# Side-chain requirements of a minibinder against a fungal M14 peptidase domain

A site that combines a β-strand with neighbouring helices poses two chemical problems at once. A binder must satisfy the strand's backbone hydrogen bonds while fitting a surface of mixed nonpolar and charged side chains. Here the site belonged to a peptidase M14 domain-containing protein from Sordariomycetes, and the binder was a 67-residue minibinder.

Target sequence: MWRKNRQTTPGSNCLGHDINRNWPYKWNIEDGASTNPCAEDFRGKSAGDAPETKALSGFLRKVKAAQGLKLYIDWHSYSQLFMTPYAYSCTARHPRDHELQALAKGAARAIYAVHKVQFQHGPICSTIYQASGSSVDYVADVVRADYMFTSELRDQGENGFVLPPEQILPSGEEAFAGVKYLLKNMK

Starting binder sequence: MEELRRWFIRVLARRLAEPPPPGPPRPFPPEEFRFGPGVRLVFLADGRSVTIIPARTVEELAREARQ

Computed backbone of the complex, before any changes:
């Protein structure tokens, strides 16, 4: 499994930056990402130096400016999590943290109601670990979307990153129940 | 809402069925799927996908969700 892009780094034969450690917000937080170009969580040589980061961050800012950005969800696999900012700090709290936590809890409950698949919820750093340069933190504090989450879908590692075909449709169904909950309950 | 549901499930299922290939991710947007005037689901090469809903679209979608 290759999680990084394939960008070259001067002075190294290893390829790739971890896009979700590359975003230009809280990028240089010690222990939140690797500075080693050969690591899977290599943050890049400078903040936002990945073309993927530049393109997506630019697009999000354009949507915000032209239309407003109500909801951003970054979908990953796996671990069955429905999470909020922040990833870069376990002690920093988003200004609307109380509201984001309530929505994440409700989304997790809505997901559970469909197939009894349990998603944990909470801020990223305190739920899993510190991660710097993440997209959701950028969207929260730089783009300033109204609501933003990171979700990790099925499973909990039993199948690695390849979900059995019979679980694909059910995984999408419960994920949508979470989205539907958010649409009903966001202000 | 049923149309949005079917679209979302079909598009997200594509991500879940195909693990990210080894090697370089494609430039943004590598594959963008649109529903109506503003909902997007965008696949990234690292296996991520993102849902983006503009504020103007939300009133329509919220109305549908309450039906």
């Amino acid at each position: 499994m290759w999680r990084k892009n394939r960008q070259t780094t001067p002075g190294s034969n290893c390829l790739g930056h971890d896009i979700n450690r590359n975003w230009p917000y809280k990028w240089n937080i010690e222990d939140g990402a690797s500075t080693n170009p050969c690591a899977e969580d290599f943050r890049g040589k400078s903040a936002g130096d990945a073309p993927e980061t530049k393109a997506l961050s630019g697009f999000l800012r354009k949507v915000k400016a032209a239309q407003g950005l109500k909801l951003y969800i970054d979908w990953h696999s796996y671990s069955q999590l429905f999470m909020t900012p922040y990833a870069y700090s376990c002690t920093a709290r988003h200004p609307r943290d109380h509201e984001l936590q309530a929505l994440a809890k409700g989304a997790a409950r809505a997901i559970y109601a469909v197939h009894k698949v349990q998603f944990q919820h909470g801020p990223i750093c305190s739920t899993i670990y510190q991660a710097s340069g993440s997209s959701v933190d950028y969207v929260a504090d730089v783009v300033r979307a109204d609501y933003m989450f990171t979700s990790e879908l099925r499973d909990q590692g039993e199948n690695g990153f390849v979900l059995p075909p019979e679980q694909i449709l059910p995984s999408g169904e419960e994920a949508f129940a979470g989205v539907k909950y958010l649409l009903k309950n966001m202000k | 809402m049923e149309e949005l549901r079917r679209w979302f499930i079909r598009v997200l299922a594509r991500r879940l069925a195909e693990p990210p290939p080894p090697g370089p991710p494609r430039p943004f947007p590598p594959e963008e799927f649109r529903f109506g005037p503003g909902v997007r689901l965008v696949f990234l090469a690292d296996g991520r996908s993102v849902t983006i809903i503009p504020a103007r679209t939300v009133e329509e979608l919220a109305r549908e969700a309450r039906q």

All structures and outcomes were computed rather than measured, and real binding may differ. Every swap was made in the binder, on the running best of the time.

## The second helix

The first variant, Val58 to Phe, pushed predicted binding upward. Valine, in the binder's second helix, had touched only the target's Lys70, whereas phenylalanine also reached Leu183 and Met186. The ring probably covered a nonpolar patch beyond valine's reach. Nearby, binder Arg56 gained a backbone hydrogen bond with target Gln67. This variant became the running best.

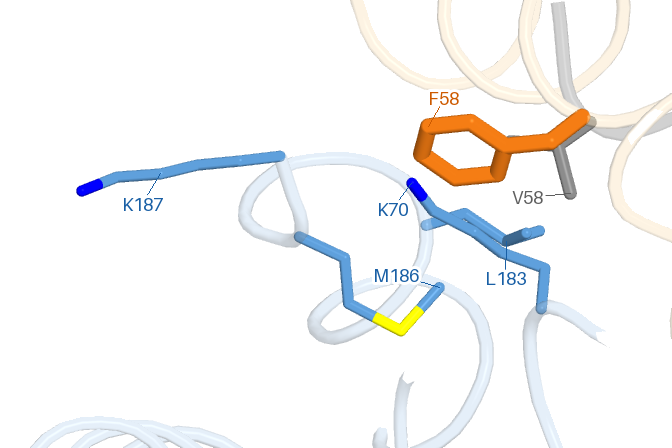
Val58 to Phe, with the old side chain in gray, the new one in orange, and target Lys70, Leu183 and Met186 in blue. In every panel, a dashed line is a polar contact in that particular model; some don't hold up in repeat predictions, and the text doesn't count them.

The variant combining Ile9 to Tyr, Ala55 to Glu and Ala65 to Gln was predicted to be a far weaker binder than the running best. Ile9, in the first helix, had rested on target Gly172 and Glu173, Ala55 on target Gly68, and Ala65 on target Leu183 and Lys184. The altered binder could not be placed reliably. Larger side chains may have crowded these contacts, but no single swap could be blamed.

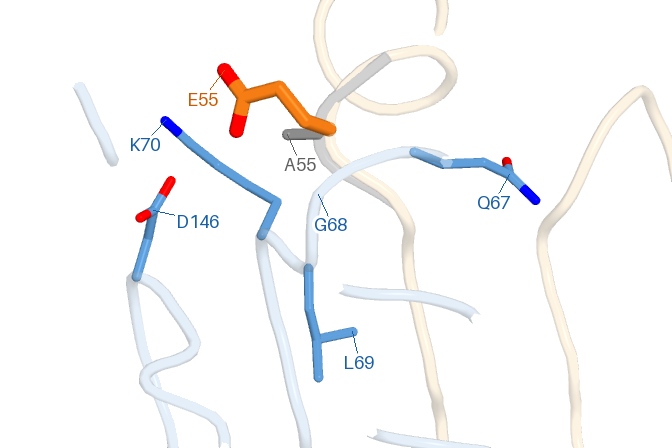
Ala55 to Glu beside target Gln67, Gly68, Lys70 and Asp146.

After Phe58 to Leu, the modelled interface was far less stable. The ring's contacts with target Lys70, Leu183 and Met186 gave way to an uncertain binding geometry. This suggested a preference for an aromatic surface, although size alone was no explanation, since the smaller valine had supported a defined complex.

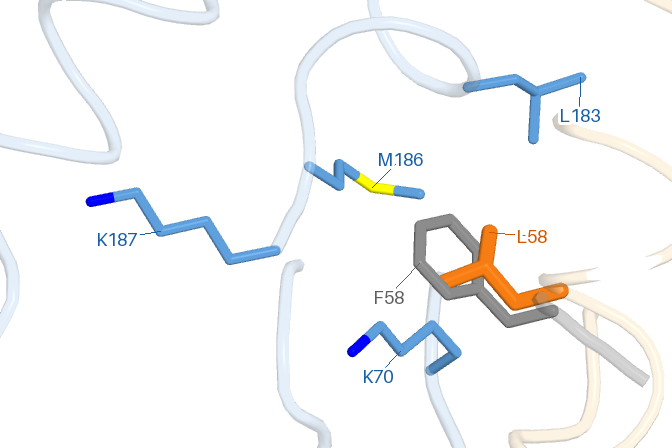
Phe58 to Leu with target Lys70, Leu183 and Met186.

## The pairing strand and its flanks

The net result of Arg48 to Ser was improved predicted binding. This position lay in the binder's third strand, which paired with a target strand, and both residues leaned on target His76. The contacts did not explain the gain, though serine may have been easier to accommodate than a long, charged side chain. Ser48 was carried forward.

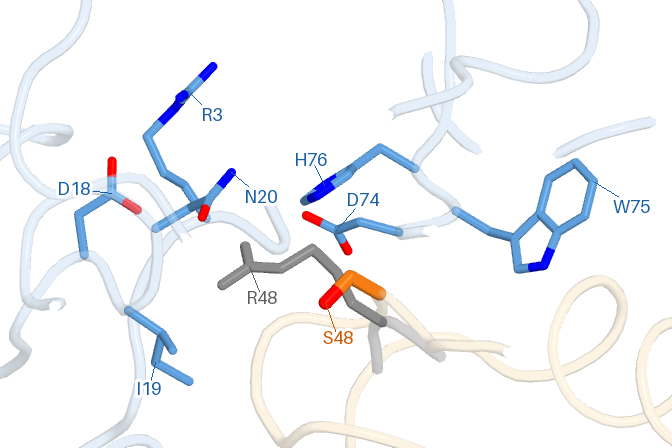
Arg48 to Ser near target Asp74, Trp75 and His76.

Ala65 to Glu was expected to weaken the complex. In the second helix, glutamate formed a salt bridge with target Lys184 but gave up alanine's contact with target Leu183. Binder Leu61 also left Leu183, and binder Arg56 lost its hold on target Gln67. The new ion pair apparently did not repay these losses, and alanine stayed.

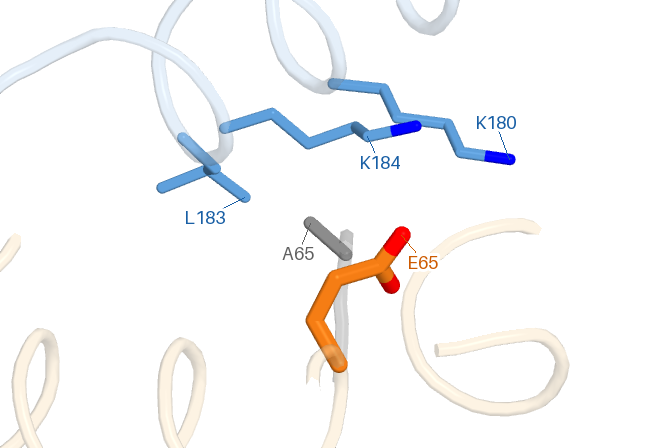
Ala65 to Glu with target Lys180, Leu183 and Lys184.

For the Ile53 to Ser variant, computed binding was far weaker than that of the running best. Isoleucine had made backbone hydrogen bonds with target Lys70 and Leu71 while its side chain lay against Leu71. With serine, no dependable arrangement emerged. Because serine offers the same backbone groups, the pairing probably also needed nonpolar packing here.

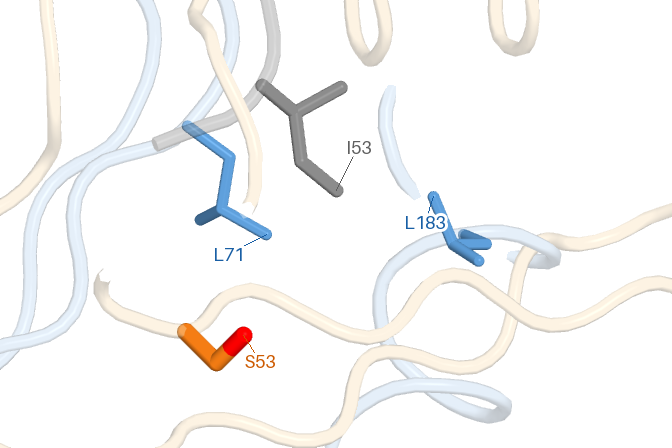
Ile53 to Ser, laid onto the earlier design's pose, with target Leu71 and Leu183.

Together, Pro24 to Arg, Val42 to Ile and Ser49 to Val raised predicted binding. In the second strand, Ile42 reached target Phe59, where valine had made no steady contact. Val49 kept serine's backbone hydrogen bond with target Trp75 and added packing against it. Loop position 24 merely grazed the target, at Arg6 before and Trp2 afterwards. The added nonpolar contact and valine's preference for strands were plausible contributors, but no swap was isolated. All three entered the running best.

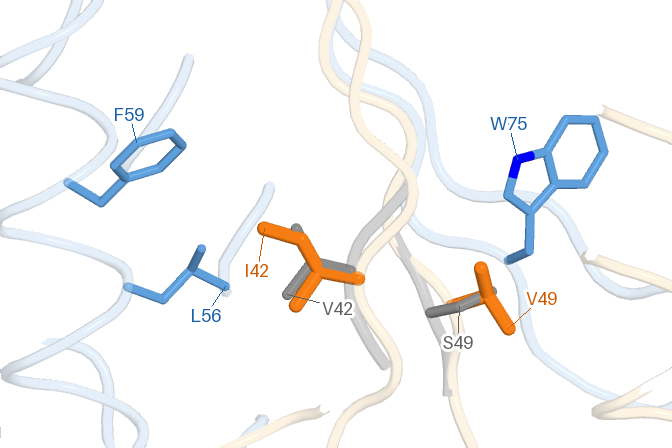
Ser49 to Val and Val42 to Ile with target Leu56, Phe59 and Trp75.

The Gly38 to Thr variant was about equal to the running best in predicted binding. This loop glycine had only brushed target Gln67, and threonine made no lasting contact, so the position seemed to contribute little. The swap was not kept.

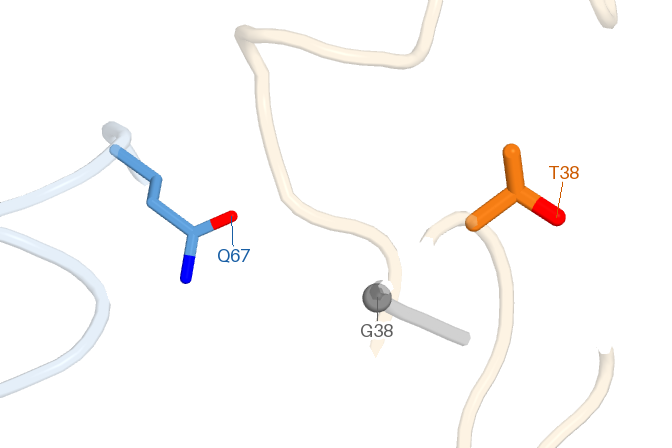
Gly38 to Thr near target Gln67.

## The two helices and the strand between them

After Arg5 to Gly, the modelled interface was about as stable as before. Arginine, in the first helix, had formed a salt bridge with target Glu173 and lain against Phe176, while glycine scarcely reached that ring. Binder Ile9 gained contact with Phe176, perhaps in compensation. The salt bridge appeared dispensable, although Arg5 was retained.

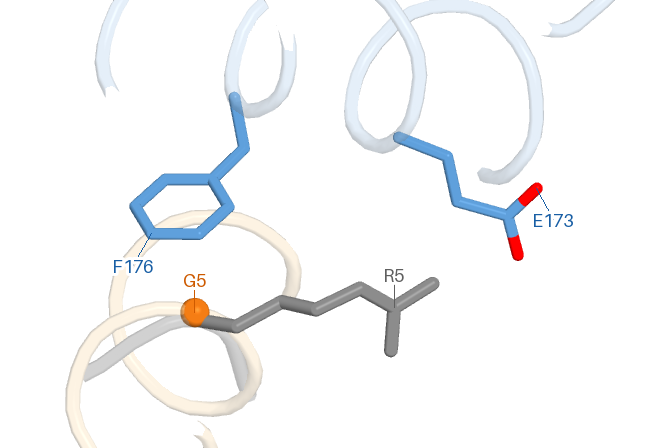
Arg5 to Gly with target Glu173 and Phe176.

Leu61 to Lys resulted in far poorer predicted binding. Both side chains met target Leu183 from the second helix, so the likely cost was a charge placed beside a nonpolar patch. The binder's loop residues Pro20 and Pro25 also lost contacts near the target's N-terminus.

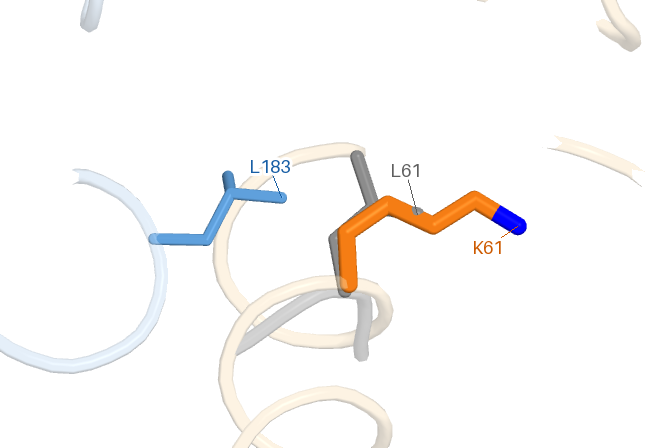
Leu61 to Lys against target Leu183.

Ile9 to Glu, Thr51 to Val and Pro54 to Asp were together expected to weaken the complex greatly. Glu9 traded target Gly172 for Leu169 and sat close to the like charge of Glu173, which lost its salt bridge to binder Arg5. Val51 preserved the backbone pairing with target Ile73 but replaced threonine's hydrogen bond to Trp75 with packing. Asp54 kept target Gln67 but lost Val63. Repulsion and the missing hydroxyl were both credible causes, though their effects could not be separated.

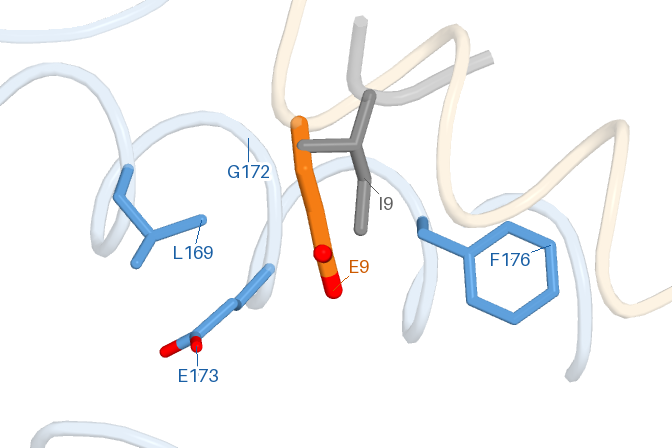
Ile9 to Glu among target Leu169, Gly172, Glu173 and Phe176.

For the Arg5 to Met variant, computed binding was weaker than that of the running best. Methionine remained on target Phe176 without the salt bridge to Glu173, and binder Pro20 and Pro25 lost contacts. Since glycine had shed the same bridge with no clear penalty, the local contacts did not account for the decline.

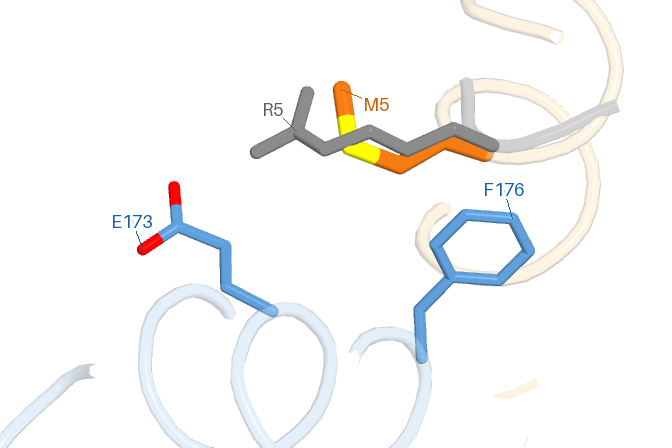
Arg5 to Met with target Glu173 and Phe176.

Pro54 to Asp, made alone, left predicted binding essentially where it was. At the end of the pairing strand, aspartate again kept target Gln67 and lost Val63, while binder Arg66 gained a hydrogen bond to the backbone of target Met186. The earlier triple variant's decline therefore probably involved its other swaps. Pro54 stayed in the running best.

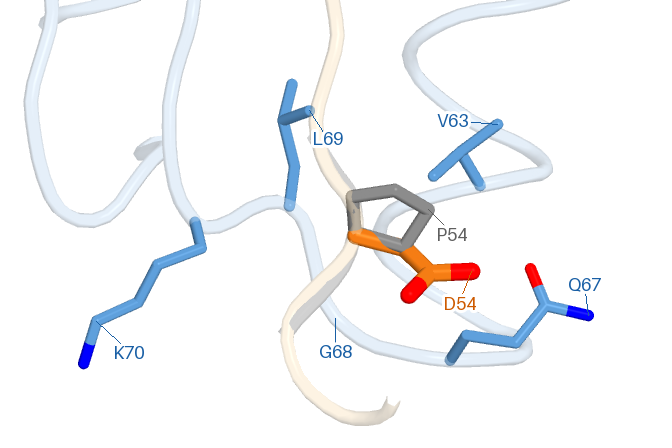
Pro54 to Asp near target Val63, Gln67 and Gly68.

The variant carrying Phe8 to Met, Ile9 to Val and Thr51 to Val was predicted to be a far weaker binder. Met8 touched the same target residues as the ring had (Trp75, Ala175, Phe176 and Val179), and Val9 added target Leu169. Val51 again lacked the hydrogen bond to Trp75, and binder Leu12 and Leu16 shifted from target Leu153 and Ile168 onto that tryptophan. The first helix may have been seated less well, although no one swap could be held responsible.

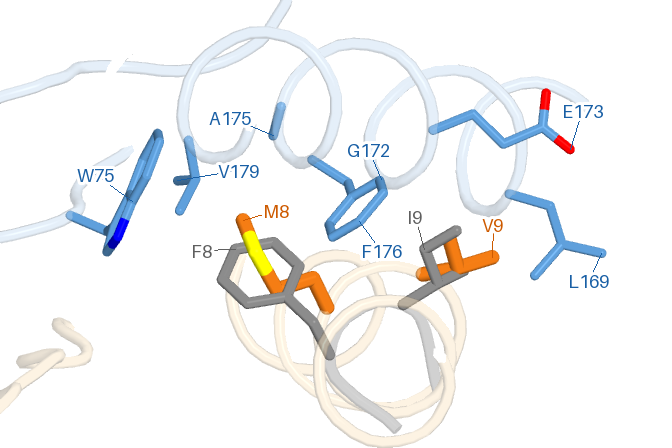
Phe8 to Met and Ile9 to Val with target Trp75, Leu169, Phe176 and Val179.

After Ile52 to Phe, the modelled interface was far less stable. From the pairing strand, the ring kept isoleucine's contacts with target Phe59 and Leu60 and added Leu69 and Tyr72, but binder Ile42 lost its contact with Phe59. Touching more residues did not help, possibly because the ring overfilled a space suited to isoleucine.

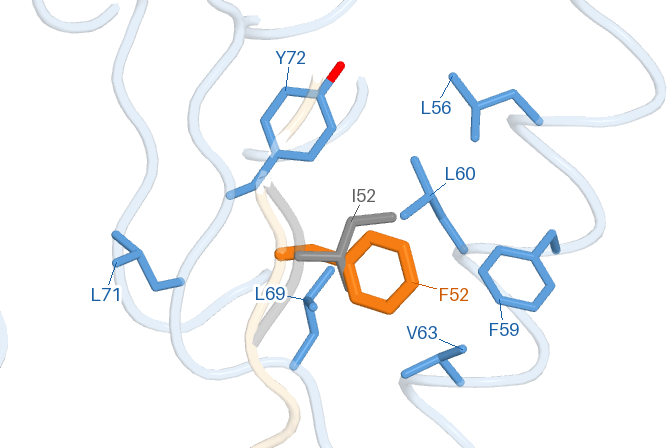
Ile52 to Phe among target Phe59, Leu60, Leu69 and Tyr72.

The combined effect of Phe8 to Leu, Ile9 to Glu and Thr51 to Val was poorer predicted binding. Leu8 held target Phe176 and Val179 but no longer reached Trp75 or Ala175. Glu9 again approached the negative charge of target Glu173, and Val51 again gave up the hydrogen bond to target Trp75. Every variant containing Val51 had fared worse, but that swap was never made alone, so its role remained uncertain.

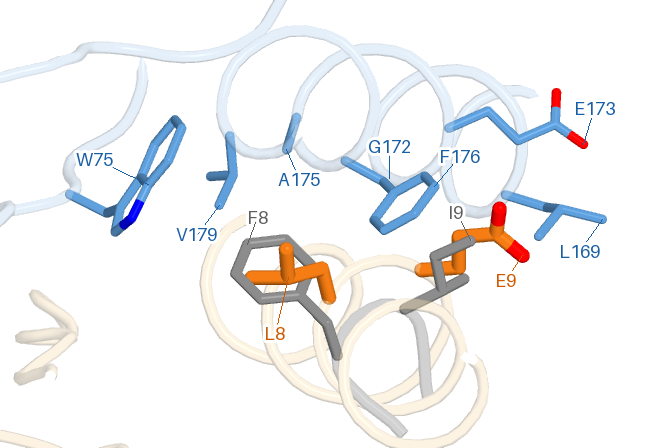
Phe8 to Leu and Ile9 to Glu with target Trp75, Glu173, Phe176 and Val179.

## The whole interface

The best design overall carried Val58 to Phe, Arg48 to Ser, Pro24 to Arg, Val42 to Ile and Ser49 to Val. It was predicted to bind far better than the starting binder, and its interface was modelled with confidence.

Final binder sequence: MEELRRWFIRVLARRLAEPPPPGRPRPFPPEEFRFGPGVRLIFLADGSVVTIIPARTFEELAREARQ

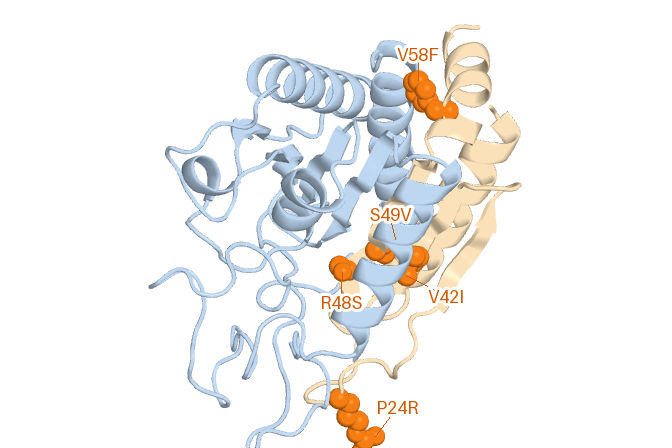
The final complex, with the target in pale blue, the binder in pale orange and the side chains that differ from the start as orange spheres.

The predictions favored a binder strand paired with the target's backbone from Lys70 to Trp75 and supported by well-fitted nonpolar side chains. In the binder, this meant isoleucine at positions 52 and 53, serine rather than arginine at 48, and an aromatic Phe58, an aliphatic Leu61 and a small Ala65 around target Leu183. Binder Phe8, Ile9, Ile42, Val49 and the hydroxyl-bearing Thr51 were also favored, though only on the evidence of combined swaps. Positions 38 and 54 tolerated the replacements tried, and position 5 accepted glycine but not methionine.

The predictions argued against leucine at binder position 58, an aromatic ring at 52, a small polar residue at 53, lysine at 61, glutamate at 65 and, less certainly, an acid at 9 beside target Glu173. They gave no reward for an extra contact or salt bridge that came at the expense of neighbouring packing.